Refining a nanobody against a proline-rich edge of a VIT domain

The target is a VIT domain-containing protein from Trypanosoma, and the chain used here may be only one domain of it. The binder is a nanobody, a single antibody domain that reaches its target mainly through three loops, CDR1, CDR2 and CDR3. Both chains are numbered sequentially from their first residue.

Target sequence: MVLPPRHVYSARVKNTTSKLVKLHATYAMPNNMEDVEVSVLIQPGESAVLQQKVVQVEHMELTAHIRCIAVDGAKLEAPFDGVNSPVKDYSVEIRSDGNILQLHGHP

Starting binder sequence: EVQLVESGGGLVQAGGSLRLSCVASGITISNNDMAWYRQPPGNERDWVATIIGSGTGYADSVKGRFTVSRDNAKNTLYLQMNSLEPEDTATYYCWDDNFAIWGQGTLVTVSS

Predicted starting complex, target first:
């Protein structure tokens, strides 16, 4: 009936490739609100932070969690690799194998 | 400032009981999805119990021995731990899923 929480609330994404990469992330919003998508460009060798998003619902502050992290040709979807309990700083690397982008994630 | 503060940990003999408390400040937890986790020495953090509304869920290893509950008047989440075993030795953490915050943890040591 009730399952353990395995949510990721924020992530750091490092572009280890030699090319500019466009990153998309999807946040699952509370109270059956529509998902929110963000996009960010990450220079070679640099990182971007997918920050925790807090949403005010009536008199409560609720926290969205990350559902999906994607680049051209690759994505990671929840539940994320290595996540056995809630994580507030998930690590993701953008790598290239030939001309194909890959995403590798860990807590 | 929003905080969860666990207490009630300590050294207990196998077969004994402890009640852990998690007192929330800066937030009201009565409607929040809350959970207990534990981290055994040298291991990853493991799920113990969850409370959502009036519903509860338990890891198989603690089912029947542990009970999660809350007292809204005291803004406190509880974990009643009975029939403790040496394998229950861990740091126990309170988690609020609505605000995405951890407590600092309270150590439980169960000796044989």
């Amino acid at each position: 009936m009730v399952l353990p929480p395995r949510h990721v609330y924020s992530a750091r994404v490092k572009n280890t490739t030699s090319k500019l990469v466009k990153l998309h992330a999807t946040y699952a919003m509370p109270n059956n609100m529509e998902d929110v998508e963000v996009s960010v460009l990450i220079q070679p060798g640099e990182s971007a932070v997918l920050q925790q998003k807090v949403v005010q619902v009536e008199h409560m502050e609720l926290t969205a969690h990350i559902r999906c992290i994607a680049v051209d040709g690759a994505k990671l979807e929840a539940p994320f690799d290595g996540v056995n309990s809630p994580v507030k700083d998930y690590s993701v690397e953008i790598r290239s194998d030939g001309n194909i982008l890959q995403l590798h994630g860990h807590p | 400032e929003v905080q969860l503060v666990e207490s009630g940990g300590g050294l207990v003999q196998a077969g004994g009981s402890l009640r852990l408390s998690c007192v929330a400040s800066g937030i009201t937890i009565s409607n929040n999805d809350m959970a207990w986790y534990r981290q055994p020495p040298g291991n990853e953090r493991d799920w113990v119990a969850t409370i959502i509304g009036s519903g509860t869920g338990y890891a198989d290893s603690v089912k029947g021995r542990f009970t999660v509950s809350r007292d809204n008047a005291k803004n406190t989440l509880y974990l009643q731990m009975n029939s403790l075993e040496p394998e229950d030795t861990a740091t126990y953490y309170c988690w609020d899923d609505n605000f995405a915050i951890w407590g600092q943890g309270t150590l439980v040591t169960v000796s044989s």

The site on the target combines a loop at the start of the chain, Met1 to Pro5, with nearby Tyr9, a strand running from Met60 to Thr63, and a loop that includes Ser85, Pro86 and Lys88. Much of it is greasy or flat, with the prolines prominent and few charges.

In the starting model, the binder's CDR3 does much of the work. Its Trp95 lies against the target's Tyr9 and Pro86, Asp97 touches Pro5 and hydrogen-bonds to Tyr9, Asn98 pairs backbone to backbone with Thr63, and Phe99 rests on Glu61. Binder Ala100 sits against Tyr9 and Thr63. From CDR2, Thr50 and Ile52 cover the target's Val2, while the framework residues Tyr37, Trp47 and Trp102 reach its prolines. All structures and outcomes here are computed, not measured; the predicted effects on binding may be wrong.

The first candidate carries two CDR3 substitutions, D97N and A100V. Predicted affinity falls, and the baseline stays as it is. Asp97 had its hydrogen bond to the target's Tyr9, and Ala100 its contacts with Tyr9 and Thr63 plus a backbone hydrogen bond to Lys88. The new model is too uncertain to show what replaces them. Valine's extra bulk may be awkward at 100, but the pair cannot be separated.

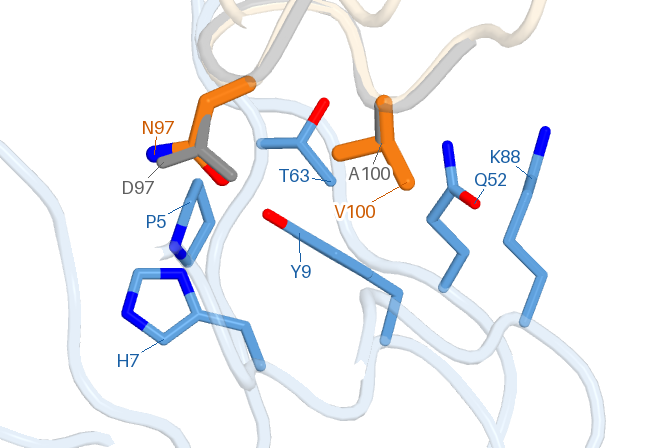
D97N and A100V in the binder, old side chains gray and new ones orange, laid onto the earlier pose near the target's Pro5, His7, Tyr9, Gln52, Thr63 and Lys88 in blue. Here and below, any dashes link polar atoms that lie close in one sampled model; some don't hold up in repeat predictions, and the text doesn't count them.

The next candidate pairs T56V in CDR2 with A100L in CDR3. Predicted affinity falls again, leaving the baseline unchanged. Thr56 only grazes the target's Val2, whereas Ala100 is in close contact with Tyr9 and Thr63. No dependable new contacts can be read. Leucine is much larger than alanine, which may count against it, though T56V could contribute.

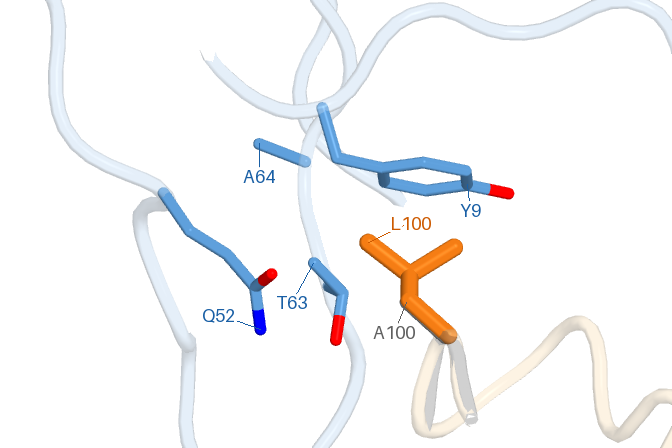
A100L in the binder, laid onto the earlier pose near the target's Tyr9, Gln52, Thr63 and Ala64.

D33F in CDR1 and F99Y in CDR3 come together in the following candidate. Predicted affinity rises, and both substitutions join the baseline. Asp33 made no steady contact, while Phe33 lies against the target's Pro5, a reasonable match of greasy surfaces. Tyr99 keeps the contact with Glu61, and its backbone now hydrogen-bonds to Thr63. Binder Thr56 also gains backbone pairing with Val2, while Ala35 and Tyr37 lose their packing on Pro5. How much each substitution contributes is unknown.

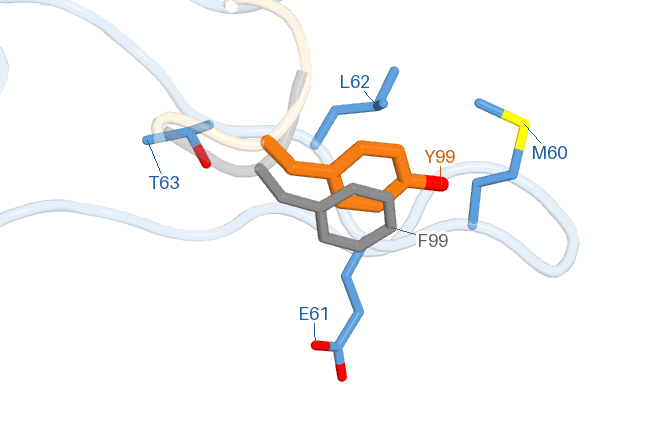
F99Y in the binder, beside the target's Met60, Glu61, Leu62 and Thr63.

N98T is tested alone on this new baseline. Predicted affinity holds about level, so the substitution is not carried forward. Asn98 pairs with the target's Thr63 through its backbone, and Thr98 does the same while adding contact with Leu62. Ala35 and Tyr37 also regain their packing on Pro5. The lasting backbone pairing may be why the exchange matters so little.

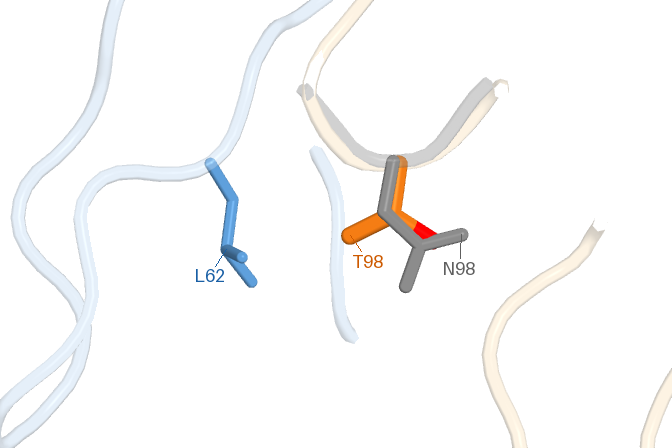
N98T in the binder, beside the target's Leu62.

Another candidate combines D97L and I101R, both in CDR3. Predicted affinity falls steeply, and the baseline stands. In that baseline Asp97 touches the target's Pro5, its side chain hydrogen-bonds to His7 and Tyr9, and its backbone also bonds to Tyr9. Ile101 merely brushes Lys88. The new arrangement is unclear; arginine may be repelled by the like charge of Lys88, but D97L could equally be at fault.

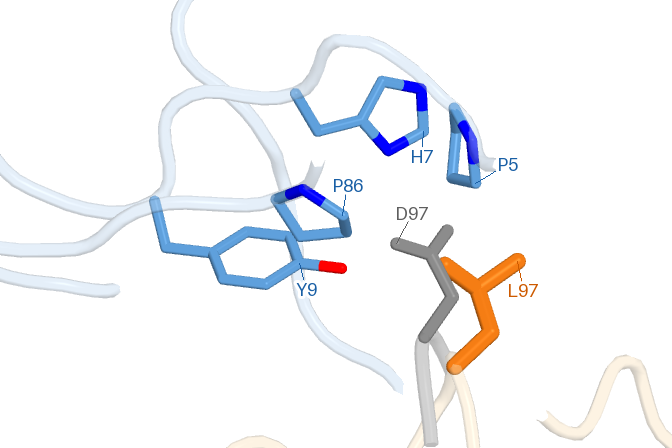
D97L in the binder, near the target's Pro5, His7, Tyr9 and Pro86.

With D97Y and N98D, two neighbouring CDR3 positions change at once. Predicted affinity rises by a large margin, and both substitutions enter the baseline. Tyr97 gives up Asp97's hydrogen bonds to the target's His7 and Tyr9 but spreads over Pro4, Pro5 and Pro86, where an aromatic ring plausibly suits the prolines. Asp98 keeps the backbone pairing with Thr63. Elsewhere, Phe33 reaches Val2, and Thr50 packs on Pro4 while its side chain bonds to Val2's backbone. Tyr37 loses its bond to Pro5's backbone, and Trp95 its contact with Lys88. The gain belongs to the pair until something separates them.

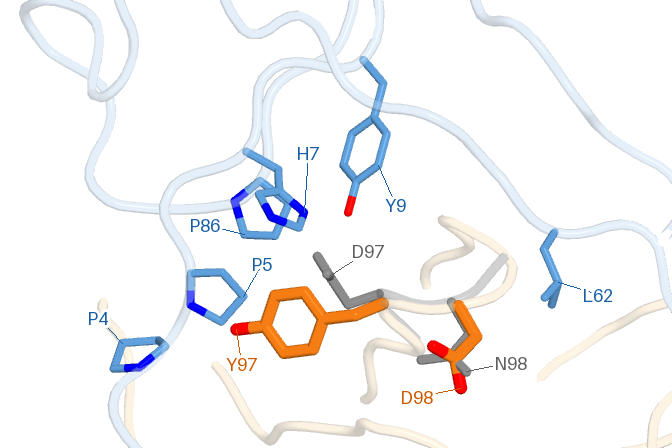
D97Y and N98D in the binder, near the target's Pro4, Pro5, His7, Tyr9, Leu62 and Pro86.

W95L changes a single CDR3 residue. Predicted affinity falls sharply, so the baseline keeps its tryptophan. Trp95 lies against the target's Tyr9 and Pro86; Leu95 has no steady contact, and the whole binder settles in a different pose. Leucine is smaller and has no aromatic ring, so it probably cannot replace the broad surface that tryptophan offers here.

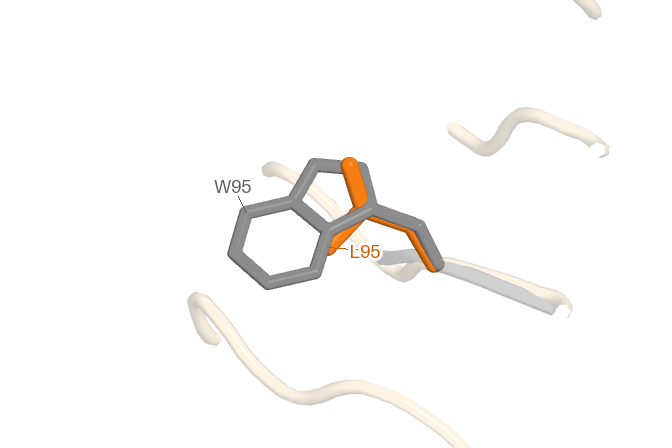
W95L in the binder, with the old binder laid onto the new pose and no target residue close enough to be drawn.

N32S alters CDR1 at a position that does not steadily touch the target. Predicted affinity rises, and Ser32 becomes part of the baseline. Serine makes no steady contact either. The differences appear in CDR3, where Tyr97 gains a backbone hydrogen bond to the target's Tyr9 and Tyr99 reaches Leu62. Any benefit therefore seems indirect, and the contacts do not show how it arises.

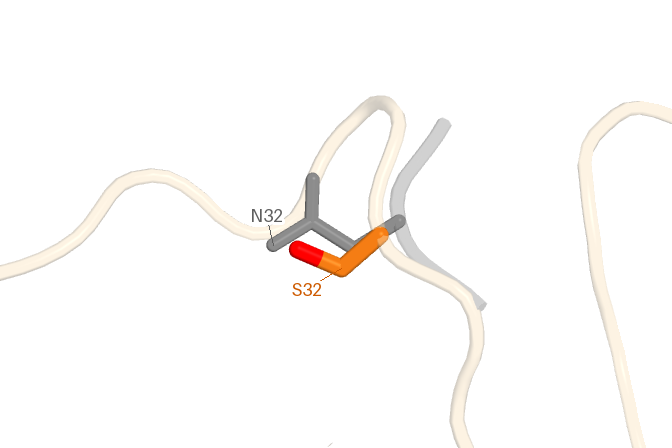
N32S in the binder, with no target residue close enough to be drawn.

Two CDR2 substitutions, G55S and Y58E, make up the next candidate. Predicted affinity drops heavily, and neither is kept. Residue 55 grazes the target's Val2 and residue 58 grazes Met1, both before and after. The one listed loss is Tyr99's contact with Leu62, which seems too small to explain such a fall. Y58E does trade an aromatic residue for a charged one, a possible cost, but G55S is present too.

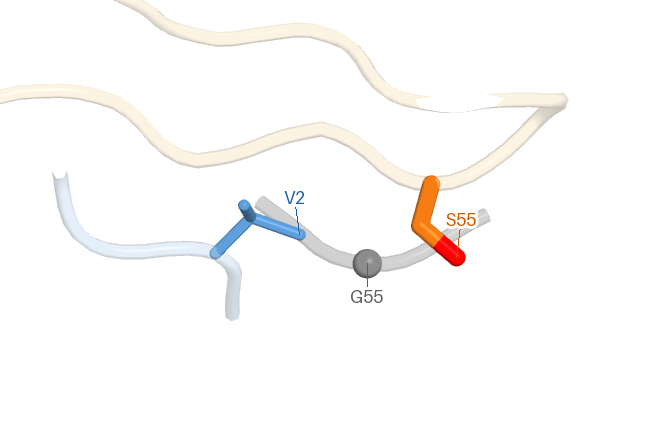
G55S in the binder, beside the target's Val2.

Y97A tests CDR3 position 97 by itself. Predicted affinity falls a long way, and Tyr97 stays in the baseline. That tyrosine covers the target's Pro4, Pro5 and Pro86, and its backbone bonds to Tyr9. The model gives no reliable placement for the alanine version. Alanine is probably too small to cover the prolines, and here no second substitution shares the blame.

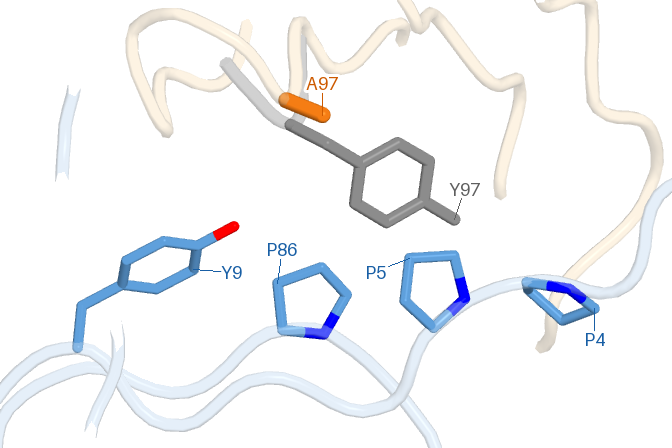
Y97A in the binder, laid onto the earlier pose near the target's Pro4, Pro5, Tyr9 and Pro86.

I52L in CDR2 is joined by Y97N in CDR3. The result is a large fall in predicted affinity, with the baseline retained. Ile52 packs against the target's Val2, and Tyr97 against the three prolines. What the replacements do cannot be seen with confidence. Asparagine lacks the aromatic surface of tyrosine, a likely handicap, while the effect of I52L remains hidden.

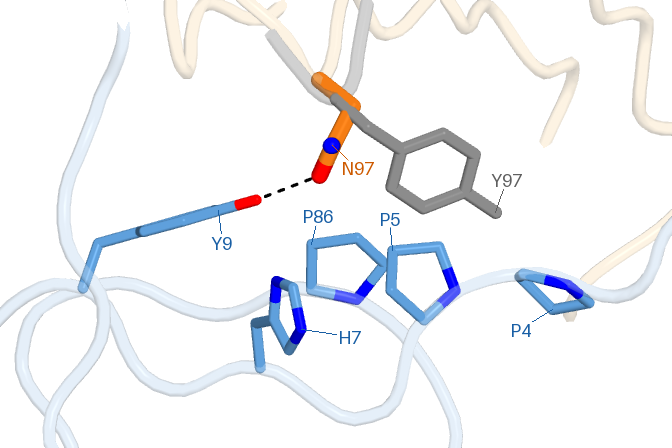
Y97N in the binder, near the target's Pro4, Pro5, His7, Tyr9 and Pro86.

G57V and Y97F form another CDR2 and CDR3 pair. Predicted affinity falls far below that of the baseline, which carries on unchanged. Gly57 only skims the target's Met1 and Val2, while Tyr97 is central to the proline contacts. Phenylalanine keeps the ring but lacks the hydroxyl, so losing that polar group may matter. Valine's added bulk at 57 is an equally open explanation, and the uncertain pose does not decide between them.

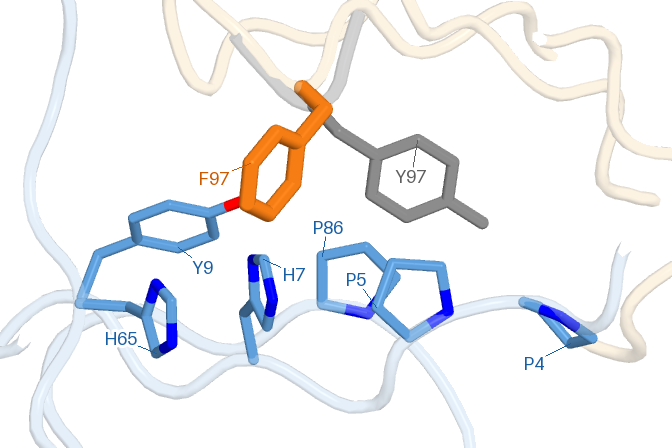
Y97F in the binder, laid onto the earlier pose near the target's Pro4, Pro5, His7, Tyr9, His65 and Pro86.

Y97F returns with a different partner, T50R in CDR2. Predicted affinity again falls strongly, and the baseline holds. Thr50 packs on the target's Pro4, and its side chain hydrogen-bonds to the backbone of Val2. Arginine is far larger and charged, which may disrupt that snug contact. No trustworthy new pose emerges, and Y97F has still not been judged alone.

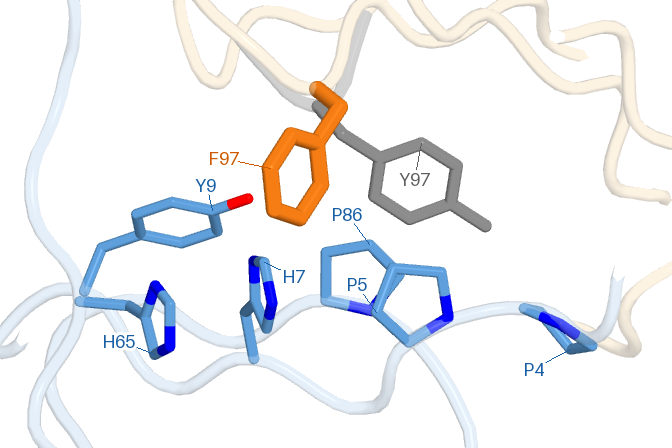
Y97F in the binder, tested with T50R and laid onto the earlier pose near the target's Pro4, Pro5, His7, Tyr9, His65 and Pro86.

T56W in CDR2 and A100S in CDR3 are tried together. Predicted affinity falls greatly, so both original residues remain. Thr56 pairs with the target's Val2 through its backbone, and Ala100 touches Tyr9 and Thr63 while its backbone bonds to Lys88. The fate of these contacts is unclear. Tryptophan's size is the more drastic change and may be the problem, but serine's polarity cannot be ruled out.

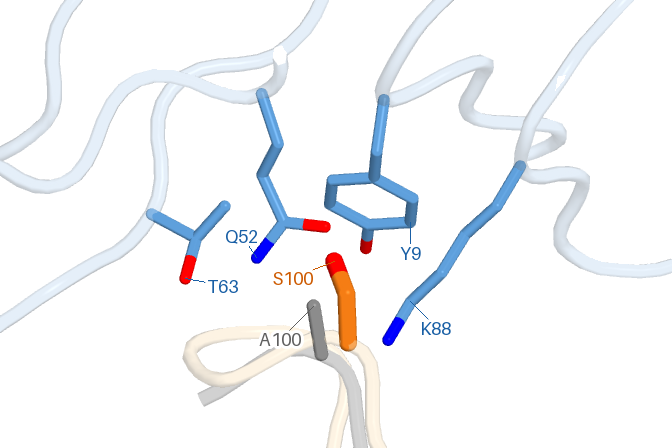
A100S in the binder, laid onto the earlier pose near the target's Tyr9, Gln52, Thr63 and Lys88.

G55S now appears on its own. Predicted affinity is essentially unchanged, and the baseline keeps Gly55. Serine, like glycine, just grazes the target's Val2, so a small side chain seems tolerated at this margin. This also sheds light on the earlier pairing with Y58E: since G55S alone does little, the heavy drop there probably stems from Y58E, or from the two acting together.

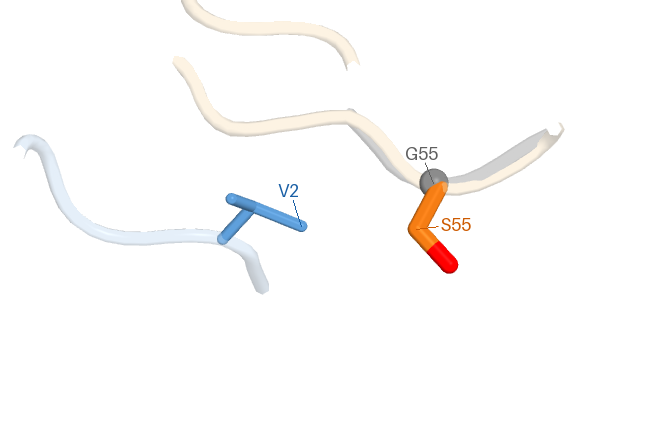
G55S in the binder, tested alone beside the target's Val2.

G55S comes back alongside D98N in CDR3. Predicted affinity falls, and the baseline is kept. Asn98 retains the backbone bonds to the target's Thr63 and adds contact with Leu62, while Trp95 regains Lys88. Against that, Tyr97 loses its backbone bond to Tyr9, and Tyr99 its contact with Leu62. As G55S alone is nearly neutral, D98N is the likelier cause. It removes a negative charge, though no contact shows why that charge would help.

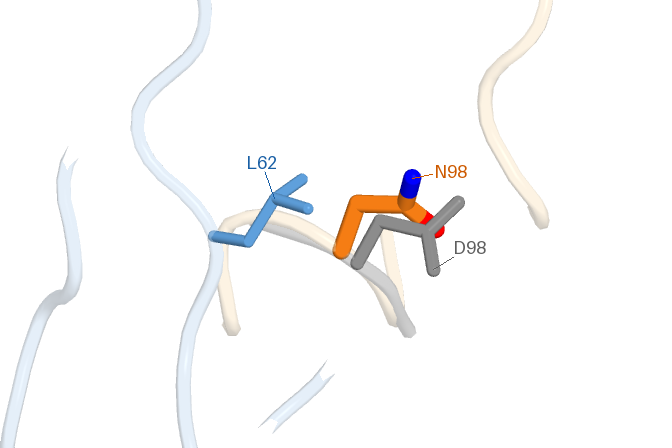
D98N in the binder, beside the target's Leu62.

A100E puts a single substitution at CDR3 position 100. Predicted affinity falls very markedly, and alanine stays. Ala100 rests against the target's Tyr9 and Thr63, and its backbone bonds to Lys88. The model cannot place the glutamate version reliably. A negative charge near Lys88 might sound attractive, yet glutamate's size and charge are probably a poor fit where a small, greasy side chain sits.

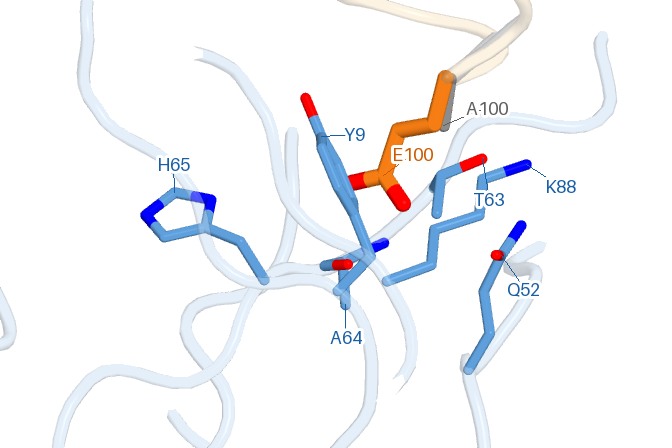
A100E in the binder, laid onto the earlier pose near the target's Tyr9, Gln52, Thr63, Ala64, His65 and Lys88.

W95I and Y97R replace two CDR3 aromatics together. Predicted affinity plunges, leaving the baseline in place. Trp95 covers the target's Tyr9 and Pro86, and Tyr97 covers Pro4, Pro5 and Pro86. No dependable contacts can be read for the new pair. Losing both aromatic surfaces is a probable cause, though the share owed to each is unknown.

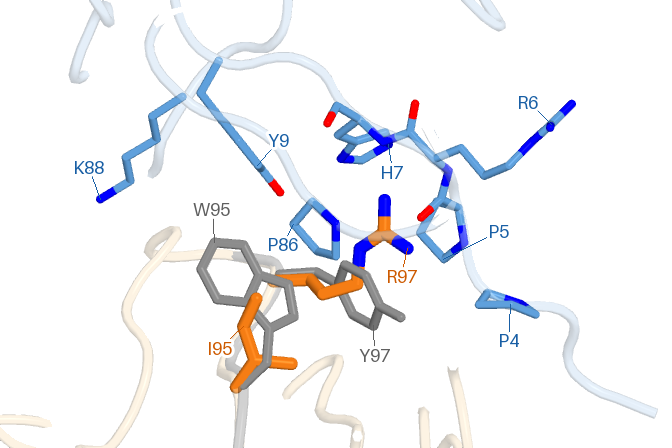
W95I and Y97R in the binder, laid onto the earlier pose near the target's Pro4, Pro5, Arg6, His7, Tyr9, Pro86 and Lys88.

F33L in CDR1 accompanies Y97T in CDR3. Predicted affinity falls by a wide margin, and the baseline is unaltered. Phe33 packs on the target's Val2 and Pro5, next to the prolines covered by Tyr97. Leucine is still greasy and threonine still has a hydroxyl, but neither has a ring, which may be the shared weakness. The pose is too uncertain to test that idea.

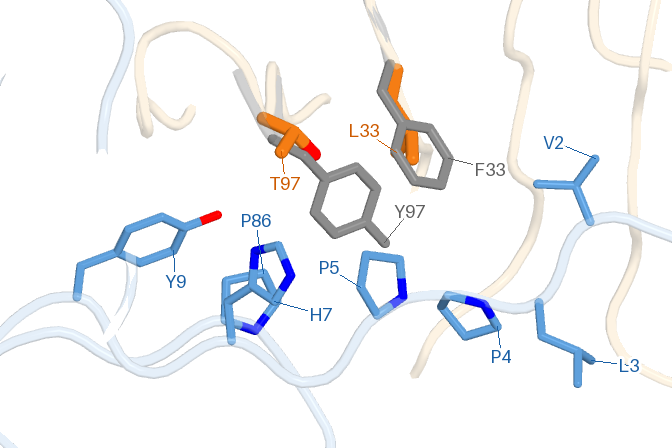
F33L and Y97T in the binder, laid onto the earlier pose near the target's Val2, Leu3, Pro4, Pro5, His7, Tyr9 and Pro86.

The best design overall is therefore the baseline completed by N32S. It differs from the starting binder by N32S, D33F, D97Y, N98D and F99Y, and its predicted affinity is far higher than the start's.

Final binder sequence: EVQLVESGGGLVQAGGSLRLSCVASGITISNSFMAWYRQPPGNERDWVATIIGSGTGYADSVKGRFTVSRDNAKNTLYLQMNSLEPEDTATYYCWDYDYAIWGQGTLVTVSS

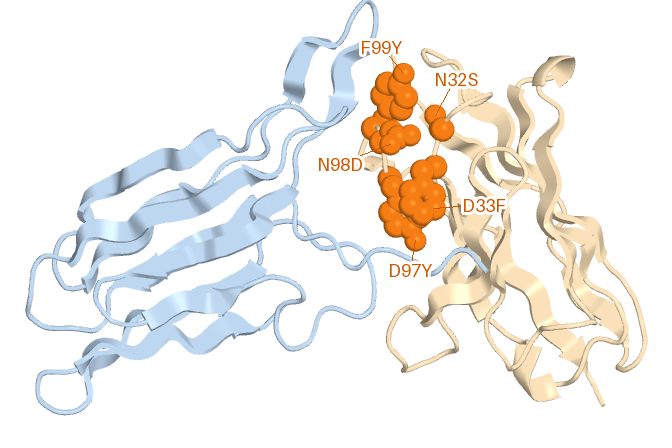
The whole final complex, with the target pale blue, the binder pale orange and the side chains that differ from the start shown as orange spheres.

What the predictions favor for this target is an aromatic cover over its prolines, held in place by backbone pairing. Binder position 97 is best filled by tyrosine, against Pro4, Pro5 and Pro86. Alanine alone is costly there, and asparagine, phenylalanine, arginine and threonine all do badly, though always with a second substitution. Position 95 calls for tryptophan, against Tyr9 and Pro86; leucine alone loses heavily. Phenylalanine at 33 suits Val2 and Pro5, but its benefit arrived together with Tyr99, and leucine was tried only alongside Y97T.

Position 100 favors alanine. Glutamate alone is strongly disfavored, while valine, leucine and serine fell only in company, so the case against them is weaker. At 98 and 99, the backbone bonds to Thr63 are worth preserving. Aspartate looks preferable to asparagine at 98, although the contacts do not explain why. In CDR2, Thr50, Ile52 and Thr56 fit around Val2, and the larger replacements at 50 and 56 are best treated with caution, since none was tested alone. Position 55 tolerates serine, whereas glutamate at 58 is probably best avoided. Finally, serine at 32 is a reminder that a residue without direct contact can still shift the predicted outcome.